# Reading an antibody interface on a YbjN domain protein

One phenylalanine, set on a strand of the target and touched by both antibody chains, marks this binding site. The target is a YbjN domain-containing protein from Oxalobacteraceae, and the binder is an antibody Fv. All structures and binding effects here are computed, and would need experiments to confirm them.

Target sequence: MDANLFTQSETNGLQMRDVSLFDDGSGGSCTLHVQTSPFQAQVVFFFDDPSLSAFVEQLKGLENTLEGQARLGNTYEDPYIRFVGNGMGHVIVDGVLQVSGDHMQRLEFEFRTDQTALGPFIQGLLEVAESNKL

Starting design: VH: EVQLVESGGGLVQPGGSLRLSCAASGFTISDYKMHWVRQAPGKGLEWVGAIHLSKGTINYADSVKGRFTISADTSKNTAYLQMNSLRAEDTAVYYCARPKTEFIRRLLAYWGQGTLVTVSS VL: DIQMTQSPSSLSASVGDRVTITCRASQVINALLAWYQQKPGKAPKLLIYAAYTLESGVPSRFSGSGSGTDFTLTISSLQPEDFATYYCQQFRMSKVTFGQGTKVEIK

The two are predicted to dock like this:
Amino acid sequence: MDANLFTQSETNGLQMRDVSLFDDGSGGSCTLHVQTSPFQAQVVFFFDDPSLSAFVEQLKGLENTLEGQARLGNTYEDPYIRFVGNGMGHVIVDGVLQVSGDHMQRLEFEFRTDQTALGPFIQGLLEVAESNKL
Amino acid sequence: EVQLVESGGGLVQPGGSLRLSCAASGFTISDYKMHWVRQAPGKGLEWVGAIHLSKGTINYADSVKGRFTISADTSKNTAYLQMNSLRAEDTAVYYCARPKTEFIRRLLAYWGQGTLVTVSS
Amino acid sequence: DIQMTQSPSSLSASVGDRVTITCRASQVINALLAWYQQKPGKAPKLLIYAAYTLESGVPSRFSGSGSGTDFTLTISSLQPEDFATYYCQQFRMSKVTFGQGTKVEIK
């Protein structure tokens, strides 16, 4: 199950693929694809704070007011993704992706999205949450 | 360097008791969900239970619930498995394991070398 | 509880063979499945997580696939060091469960 943020720019976007939620509401995982031309990244992304439902509620608030923020990732740490109202009627998507191991790889990114992209992304996340109920 | 060292295994009679220790180094034990996994000789892996000390959660497999108790001592950076009312089917190598990260709590990336518990007359 | 069923329980293969091991969950676990390798007398070693992501240092001849309830571990060209027992594990539920194991032996 996927949730997609497709901006009108063909050069920017974010996809959460294969979203899987833990049974106790403590978080989940996905394959996160970020395109911010000329860069793109695909990593396994685990998240626990806030929960996916809290993230969706934050996104709904942001969609309605274009103020505030929504953040998904680990508490006070990288990696994360974040949506922020910029006070000028736009939403900025930013985050840090990283892979640890013998050698660390890290991508810090930022792009603007328009308000029309948020609705479909939120709907995708709601469908993902519903499909993880069993 | 993350290290886990189990100790306390040995021979014990049915109905007896034994306490296993899992001494941790290279990380703070209270930050992670610590797991116990056992393996009977020639058999597969069986999860025993887990403790997340800072979250205050403890979970047990049904096969050991009511007989086994998991605890931890942060001052010694050590997890414990208290085994009571032991049965022959509890004979196994007992491993402790730590998750990959603080947040991916059930993906067991670090394992000790195990300690053998033999329950026989 | 989620039961994990592996197939086959054992297999014999030669160096260079393609090996496929399957794992089925009794309930939907999406992609929250891990594979472990265990050699005799050693602790298990995490091999693959999230169904298809290789742990650091794991050779690319290992691959995982599947989502939902049906999963596959593939070794594309078996090497001498790959003779071991392999376990799947679901990590969606707080009560962790493992498959029964698949022993890969030299032919």

Numbering runs sequentially along each chain, without a standard antibody scheme. Binder residues carry VH or VL, and all others, such as that phenylalanine, F46, belong to the target. Each variant is compared with the parent sequence, the best design up to that point.

## Around the loop from S20 to D24

Would you expect VH R106A with VL N30G to help this binder engage the target?

Result: Yes, the pair should help, and both edits enter the parent sequence. In CDR-H3, VH R106 gives up salt bridges to D23 and D24, and the alanine makes no lasting contact. In CDR-L1, VL N30 rests against S20, which the glycine only grazes. Meanwhile VH E102 gains packing and a hydrogen bond with Y76. Smaller residues may let the loops settle better, but neither edit can be credited alone.

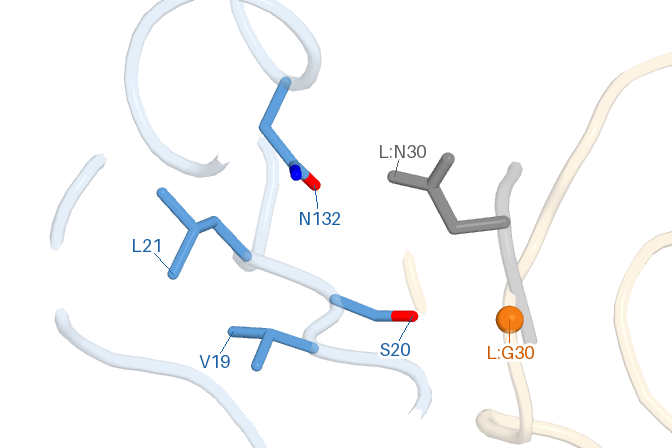
VL N30G near S20, L21 and N132, with the old side chain in gray, the new one in orange and target residues in blue. Only one of the repeated predictions is pictured each time, with dashes for its possible hydrogen bonds; the text follows the consensus of the predictions, so the two can differ.

What happens to binding in the VL F91L variant?

Result: It likely goes down, so VL F91 stays. This CDR-L3 ring lies against F22 and F46. With leucine, no reliable binding arrangement emerges, so the new contacts are unknown. A broad aromatic face plausibly spans the two target rings better than a smaller, branched side chain.

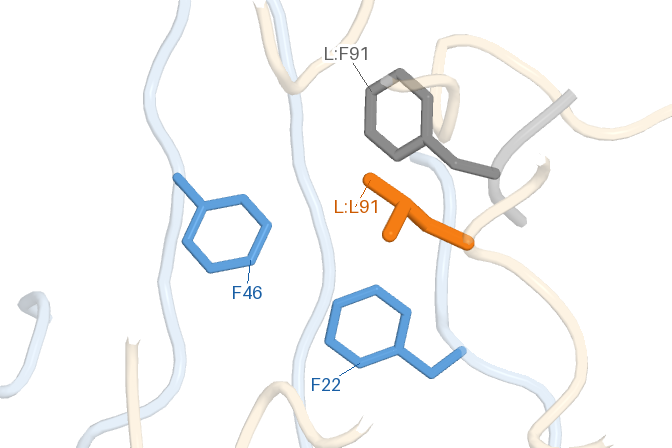
VL F91L beside F22 and F46.

Is VL R92K likely to strengthen binding?

Result: No, it is probably neutral, and the parent sequence keeps arginine. VL R92, in CDR-L3, hydrogen-bonds to the backbones of L21 and N132, and its own backbone pairs with that of D23. Lysine reaches the same partners, suggesting that either long hydrogen-bond donor will serve.

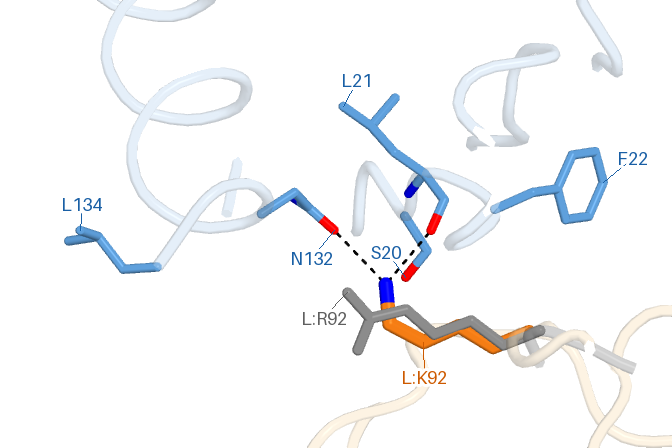
VL R92K near L21, F22 and N132.

## The strand face and the neighboring D23 loop

Compared with the parent sequence, does the VL A31I variant bind better?

Result: Yes, predicted binding improves, and the edit is carried forward. The CDR-L1 alanine only brushes S20, whereas isoleucine nestles against S29, C30 and V44. VL L32 also gains contact with S29, and VL R92 a hydrogen bond to N132. Filling space over the strands with a nonpolar group seems to outweigh the loss of the contacts from VH E102 to Y76 and from VL F91 to F22.

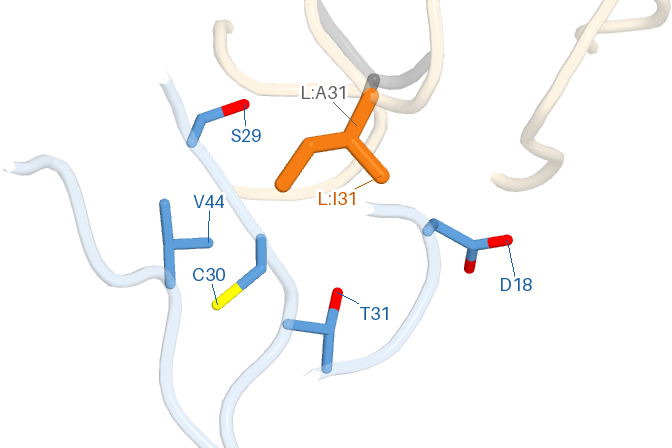
VL A31I near S29, C30 and V44.

Would you expect VL I31M to help the binder engage the target?

Result: No, it should hinder engagement, so isoleucine remains. Methionine still touches S29, C30 and V44 and adds a backbone hydrogen bond to S20, while VL F91 regains F22. However, VL L32 loses S29, and VL R92 loses its new bond to N132. The contacts give no clear explanation, though a flexible methionine may brace the loop less well than a β-branched isoleucine.

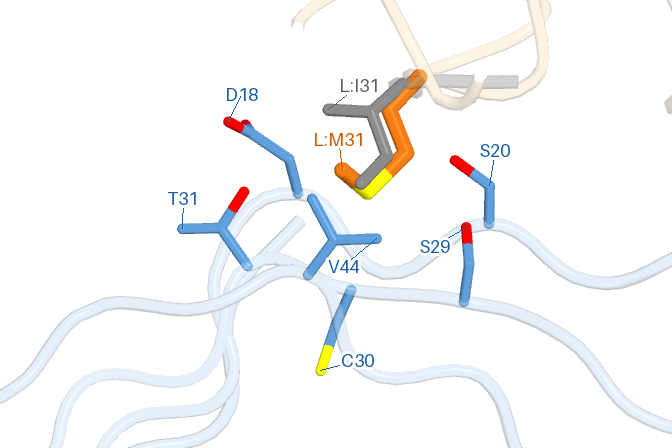
VL I31M near S20, S29, C30 and V44.

What happens to binding in the VL S94N variant?

Result: It likely drops sharply, and serine is retained. VL S94, in CDR-L3, hydrogen-bonds to D23 through both backbone and side chain, while asparagine keeps only the backbone bond. VH E102 recovers its bond to Y76, but VL I31 and VL Y52 lose V44, and VL L32 loses S29. A small hydroxyl appears to fit the aspartate in a way the larger amide cannot.

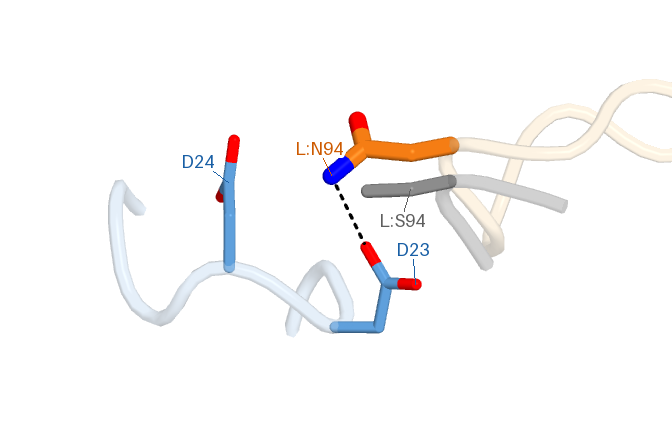
VL S94N beside D23 and D24.

Is VL L32N likely to strengthen binding?

Result: Yes, likely, and the edit joins the parent sequence. The CDR-L1 leucine leans on F22 and S29, whereas asparagine hydrogen-bonds to S29. VH F103 also gains contact with F22 and a backbone hydrogen bond to S26. The amide probably suits the serine hydroxyl better, and may leave room for the VH ring to reach F22.

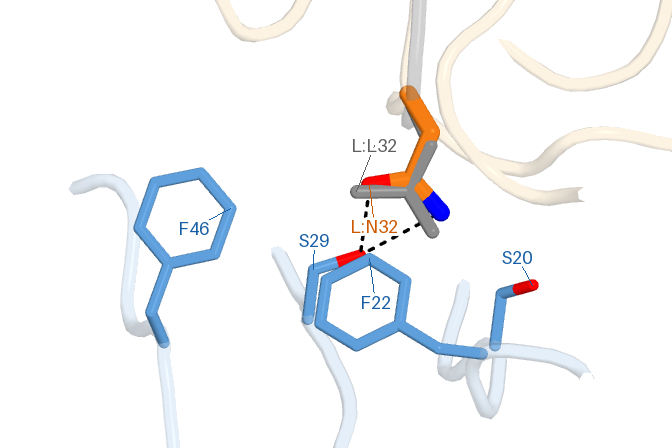
VL L32N near F22, S29 and F46.

## The aromatic patch and its borders

Compared with the parent sequence, does VH E102F with VL T53I bind better?

Result: No, predicted binding declines, and neither edit is kept. In the parent sequence, VH E102 of CDR-H3 lies against Y76 and hydrogen-bonds to it, but phenylalanine offers only the packing. In CDR-L2, isoleucine makes fuller contact with V44 than VL T53 does. Elsewhere, VH F103 loses F22 and F47, and VL Y49 loses F46. Added nonpolar bulk may disturb the central fit, though either edit could be responsible.

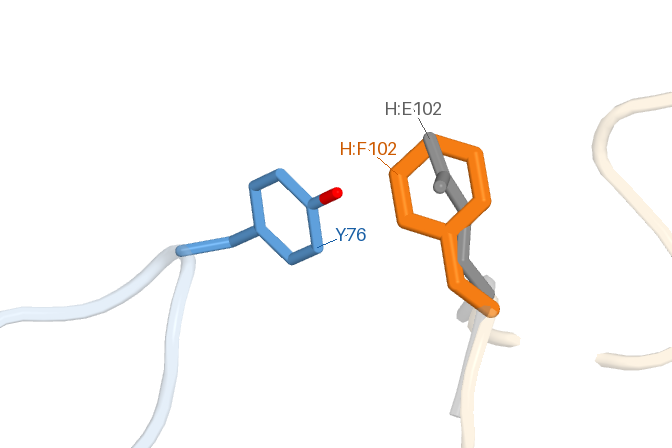
VH E102F beside Y76.

Would you expect VL N32V to help the binder engage the target?

Result: No, it should hinder engagement badly, so asparagine stays. Valine touches F22 but cannot make the side-chain hydrogen bond to S29. VH F103 loses F22, and VL I31 loses S29. Both leucine and valine contact F22 and fare worse than asparagine, which suggests that this position is better used as a polar partner for S29.

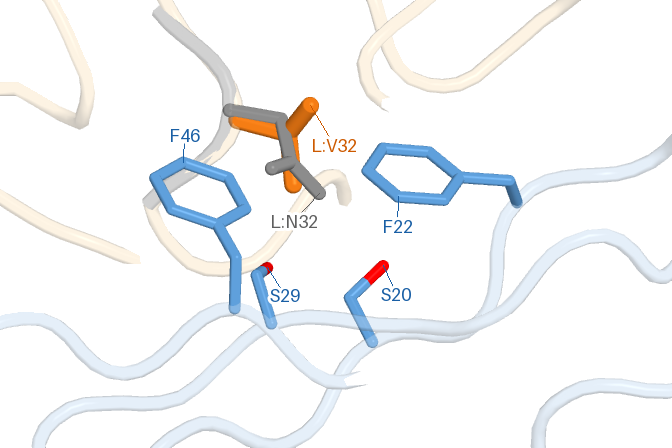
VL N32V near F22 and S29.

What happens to binding in the VL I31A variant?

Result: It likely falls steeply, and isoleucine is retained. Alanine keeps contact with V44 but no longer reaches S29 or C30. VH F103 loses F22, VL Y49 loses F46, and VL Y52 loses its hydrogen bond to T31. New bonds from VL N32 to S20 and from VL Y52 to the V44 backbone do not appear to compensate. Isoleucine thus outperforms alanine with either leucine or asparagine next door, probably by filling space that a methyl group leaves open.

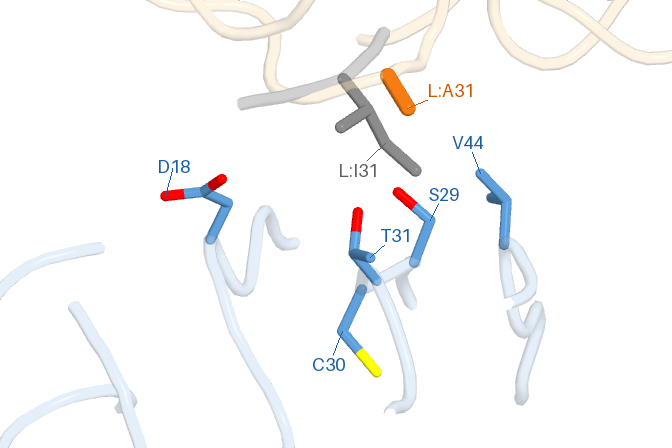
VL I31A near S29, C30, T31 and V44.

Is VH F103W with VL Y49D likely to strengthen binding?

Result: No, the pair probably weakens it greatly, and both edits are dropped. VH F103, in CDR-H3, contacts F22, F46, F47, D48 and N74, and its backbone bonds to S26. Tryptophan gives up all of these and meets E77 instead. The framework residue VL Y49 rests on F46, which aspartate hardly reaches. The larger ring may not fit, and a carboxylate is a poor partner for a phenyl ring, but the two effects cannot be separated.

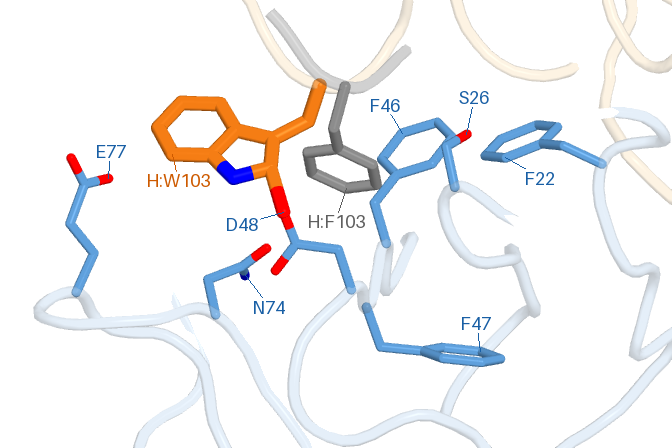
VH F103W with F22, F46, F47, D48, N74 and E77.

Compared with the parent sequence, does VL I31L with VL Y52S bind better?

Result: No, predicted binding declines substantially, so neither edit is adopted. Leucine touches C30 and T31, where isoleucine covers S29, C30 and V44. VL Y52, in CDR-L2, hydrogen-bonds to T31 and lies against V44, while serine holds no stable contact. VH F103 also loses F22, F47 and its bond to S26. Less cover over V44 may contribute, though this variant does not test leucine on its own.

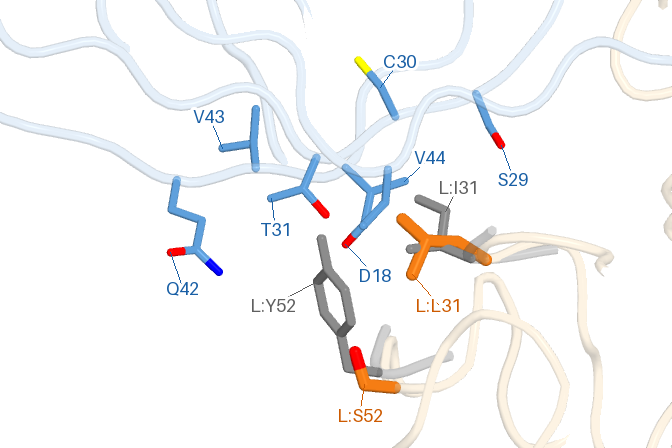
VL I31L and VL Y52S near S29, C30, T31 and V44.

## The polar edge from D18 to D24

Would you expect VL R92K to help engagement now that the parent sequence carries VL I31 and VL N32?

Result: No, predicted engagement seems unaffected, and arginine stays. Both residues hydrogen-bond to S20, N132 and the L21 backbone, and both pair backbone to backbone with D23. As before, lysine appears able to do the same job.

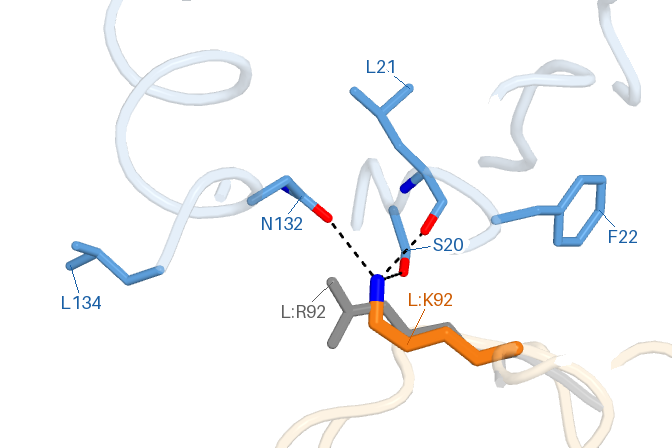
VL R92K near S20, L21 and N132.

What happens to binding in the VL S94D variant?

Result: It likely goes down sharply, so serine remains. Its hydrogen bonds to D23 give way to a negative charge close to D23 and D24, and repulsion is the probable cost. VH R105 gains a bond to S26 and VL S56 a contact with G101, while VH F103 loses its bond to S26. Since neutral asparagine also fares poorly, losing the serine hydroxyl probably matters as well as charge.

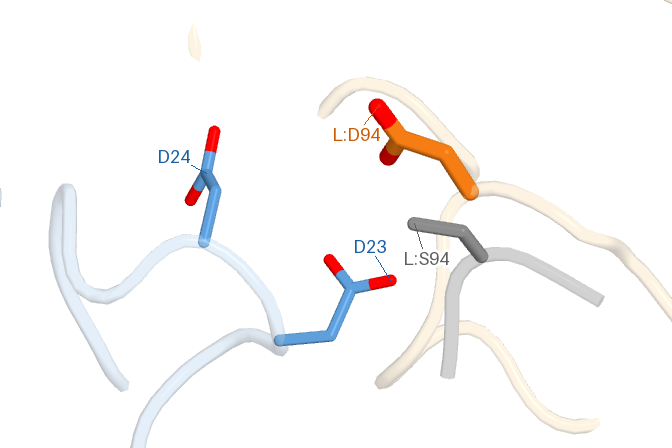
VL S94D beside D23 and D24.

Is VL G30R likely to strengthen binding?

Result: No, it probably weakens it severely, and glycine is kept. The CDR-L1 glycine only skims D18 and S20. Arginine might seem a natural partner for D18, but the variant yields no dependable model of the complex, so contacts cannot explain the outcome. Space may be tight here, or the loop may need glycine's backbone freedom.

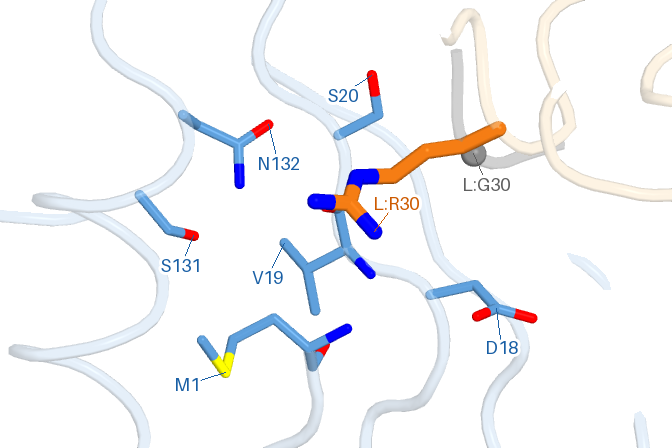
VL G30R near D18, S20 and N132.

## The whole interface

The best design overall carries VH R106A with VL N30G, A31I and L32N. It is predicted to bind far better than the starting design, and its interface is modelled with confidence.

Final design: VH: EVQLVESGGGLVQPGGSLRLSCAASGFTISDYKMHWVRQAPGKGLEWVGAIHLSKGTINYADSVKGRFTISADTSKNTAYLQMNSLRAEDTAVYYCARPKTEFIRALLAYWGQGTLVTVSS VL: DIQMTQSPSSLSASVGDRVTITCRASQVIGINLAWYQQKPGKAPKLLIYAAYTLESGVPSRFSGSGSGTDFTLTISSLQPEDFATYYCQQFRMSKVTFGQGTKVEIK

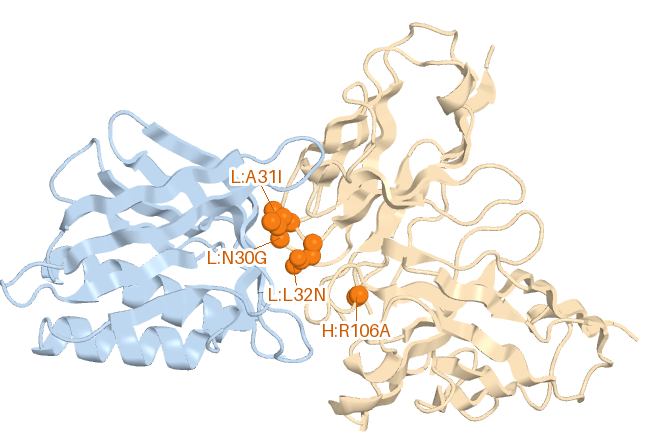
The final complex, with the target in pale blue, the binder in pale orange and side chains that differ from the start as orange spheres.

The predictions favor an aromatic and nonpolar center over F22 and F46, supplied by VH F103, VH I104, VL Y49 and VL F91. Of these, only VL F91 is tested alone, and it does better than leucine. On the strands, they favor isoleucine at VL 31 to cover S29, C30 and V44, with asparagine at VL 32 to hydrogen-bond to S29. VL Y52 completes this face by reaching T31 and V44.

Along the polar edge, the predictions favor serine at VL 94 for D23, either arginine or lysine at VL 92, and glycine at VL 30. In the final model, VH R105 forms a salt bridge with D24, and VH E102 hydrogen-bonds to Y76.

They disfavor alanine or methionine at VL 31, leucine or valine at VL 32, an amide or acid at VL 94, and arginine at VL 30. Paired edits that replace VH F103 and VL Y49, VL I31 and VL Y52, or VH E102 and VL T53 also fare worse. Overall, the predictions favor close-fitting nonpolar side chains over the target's rings and V44, and compact hydrogen-bonding ones at S29 and D23.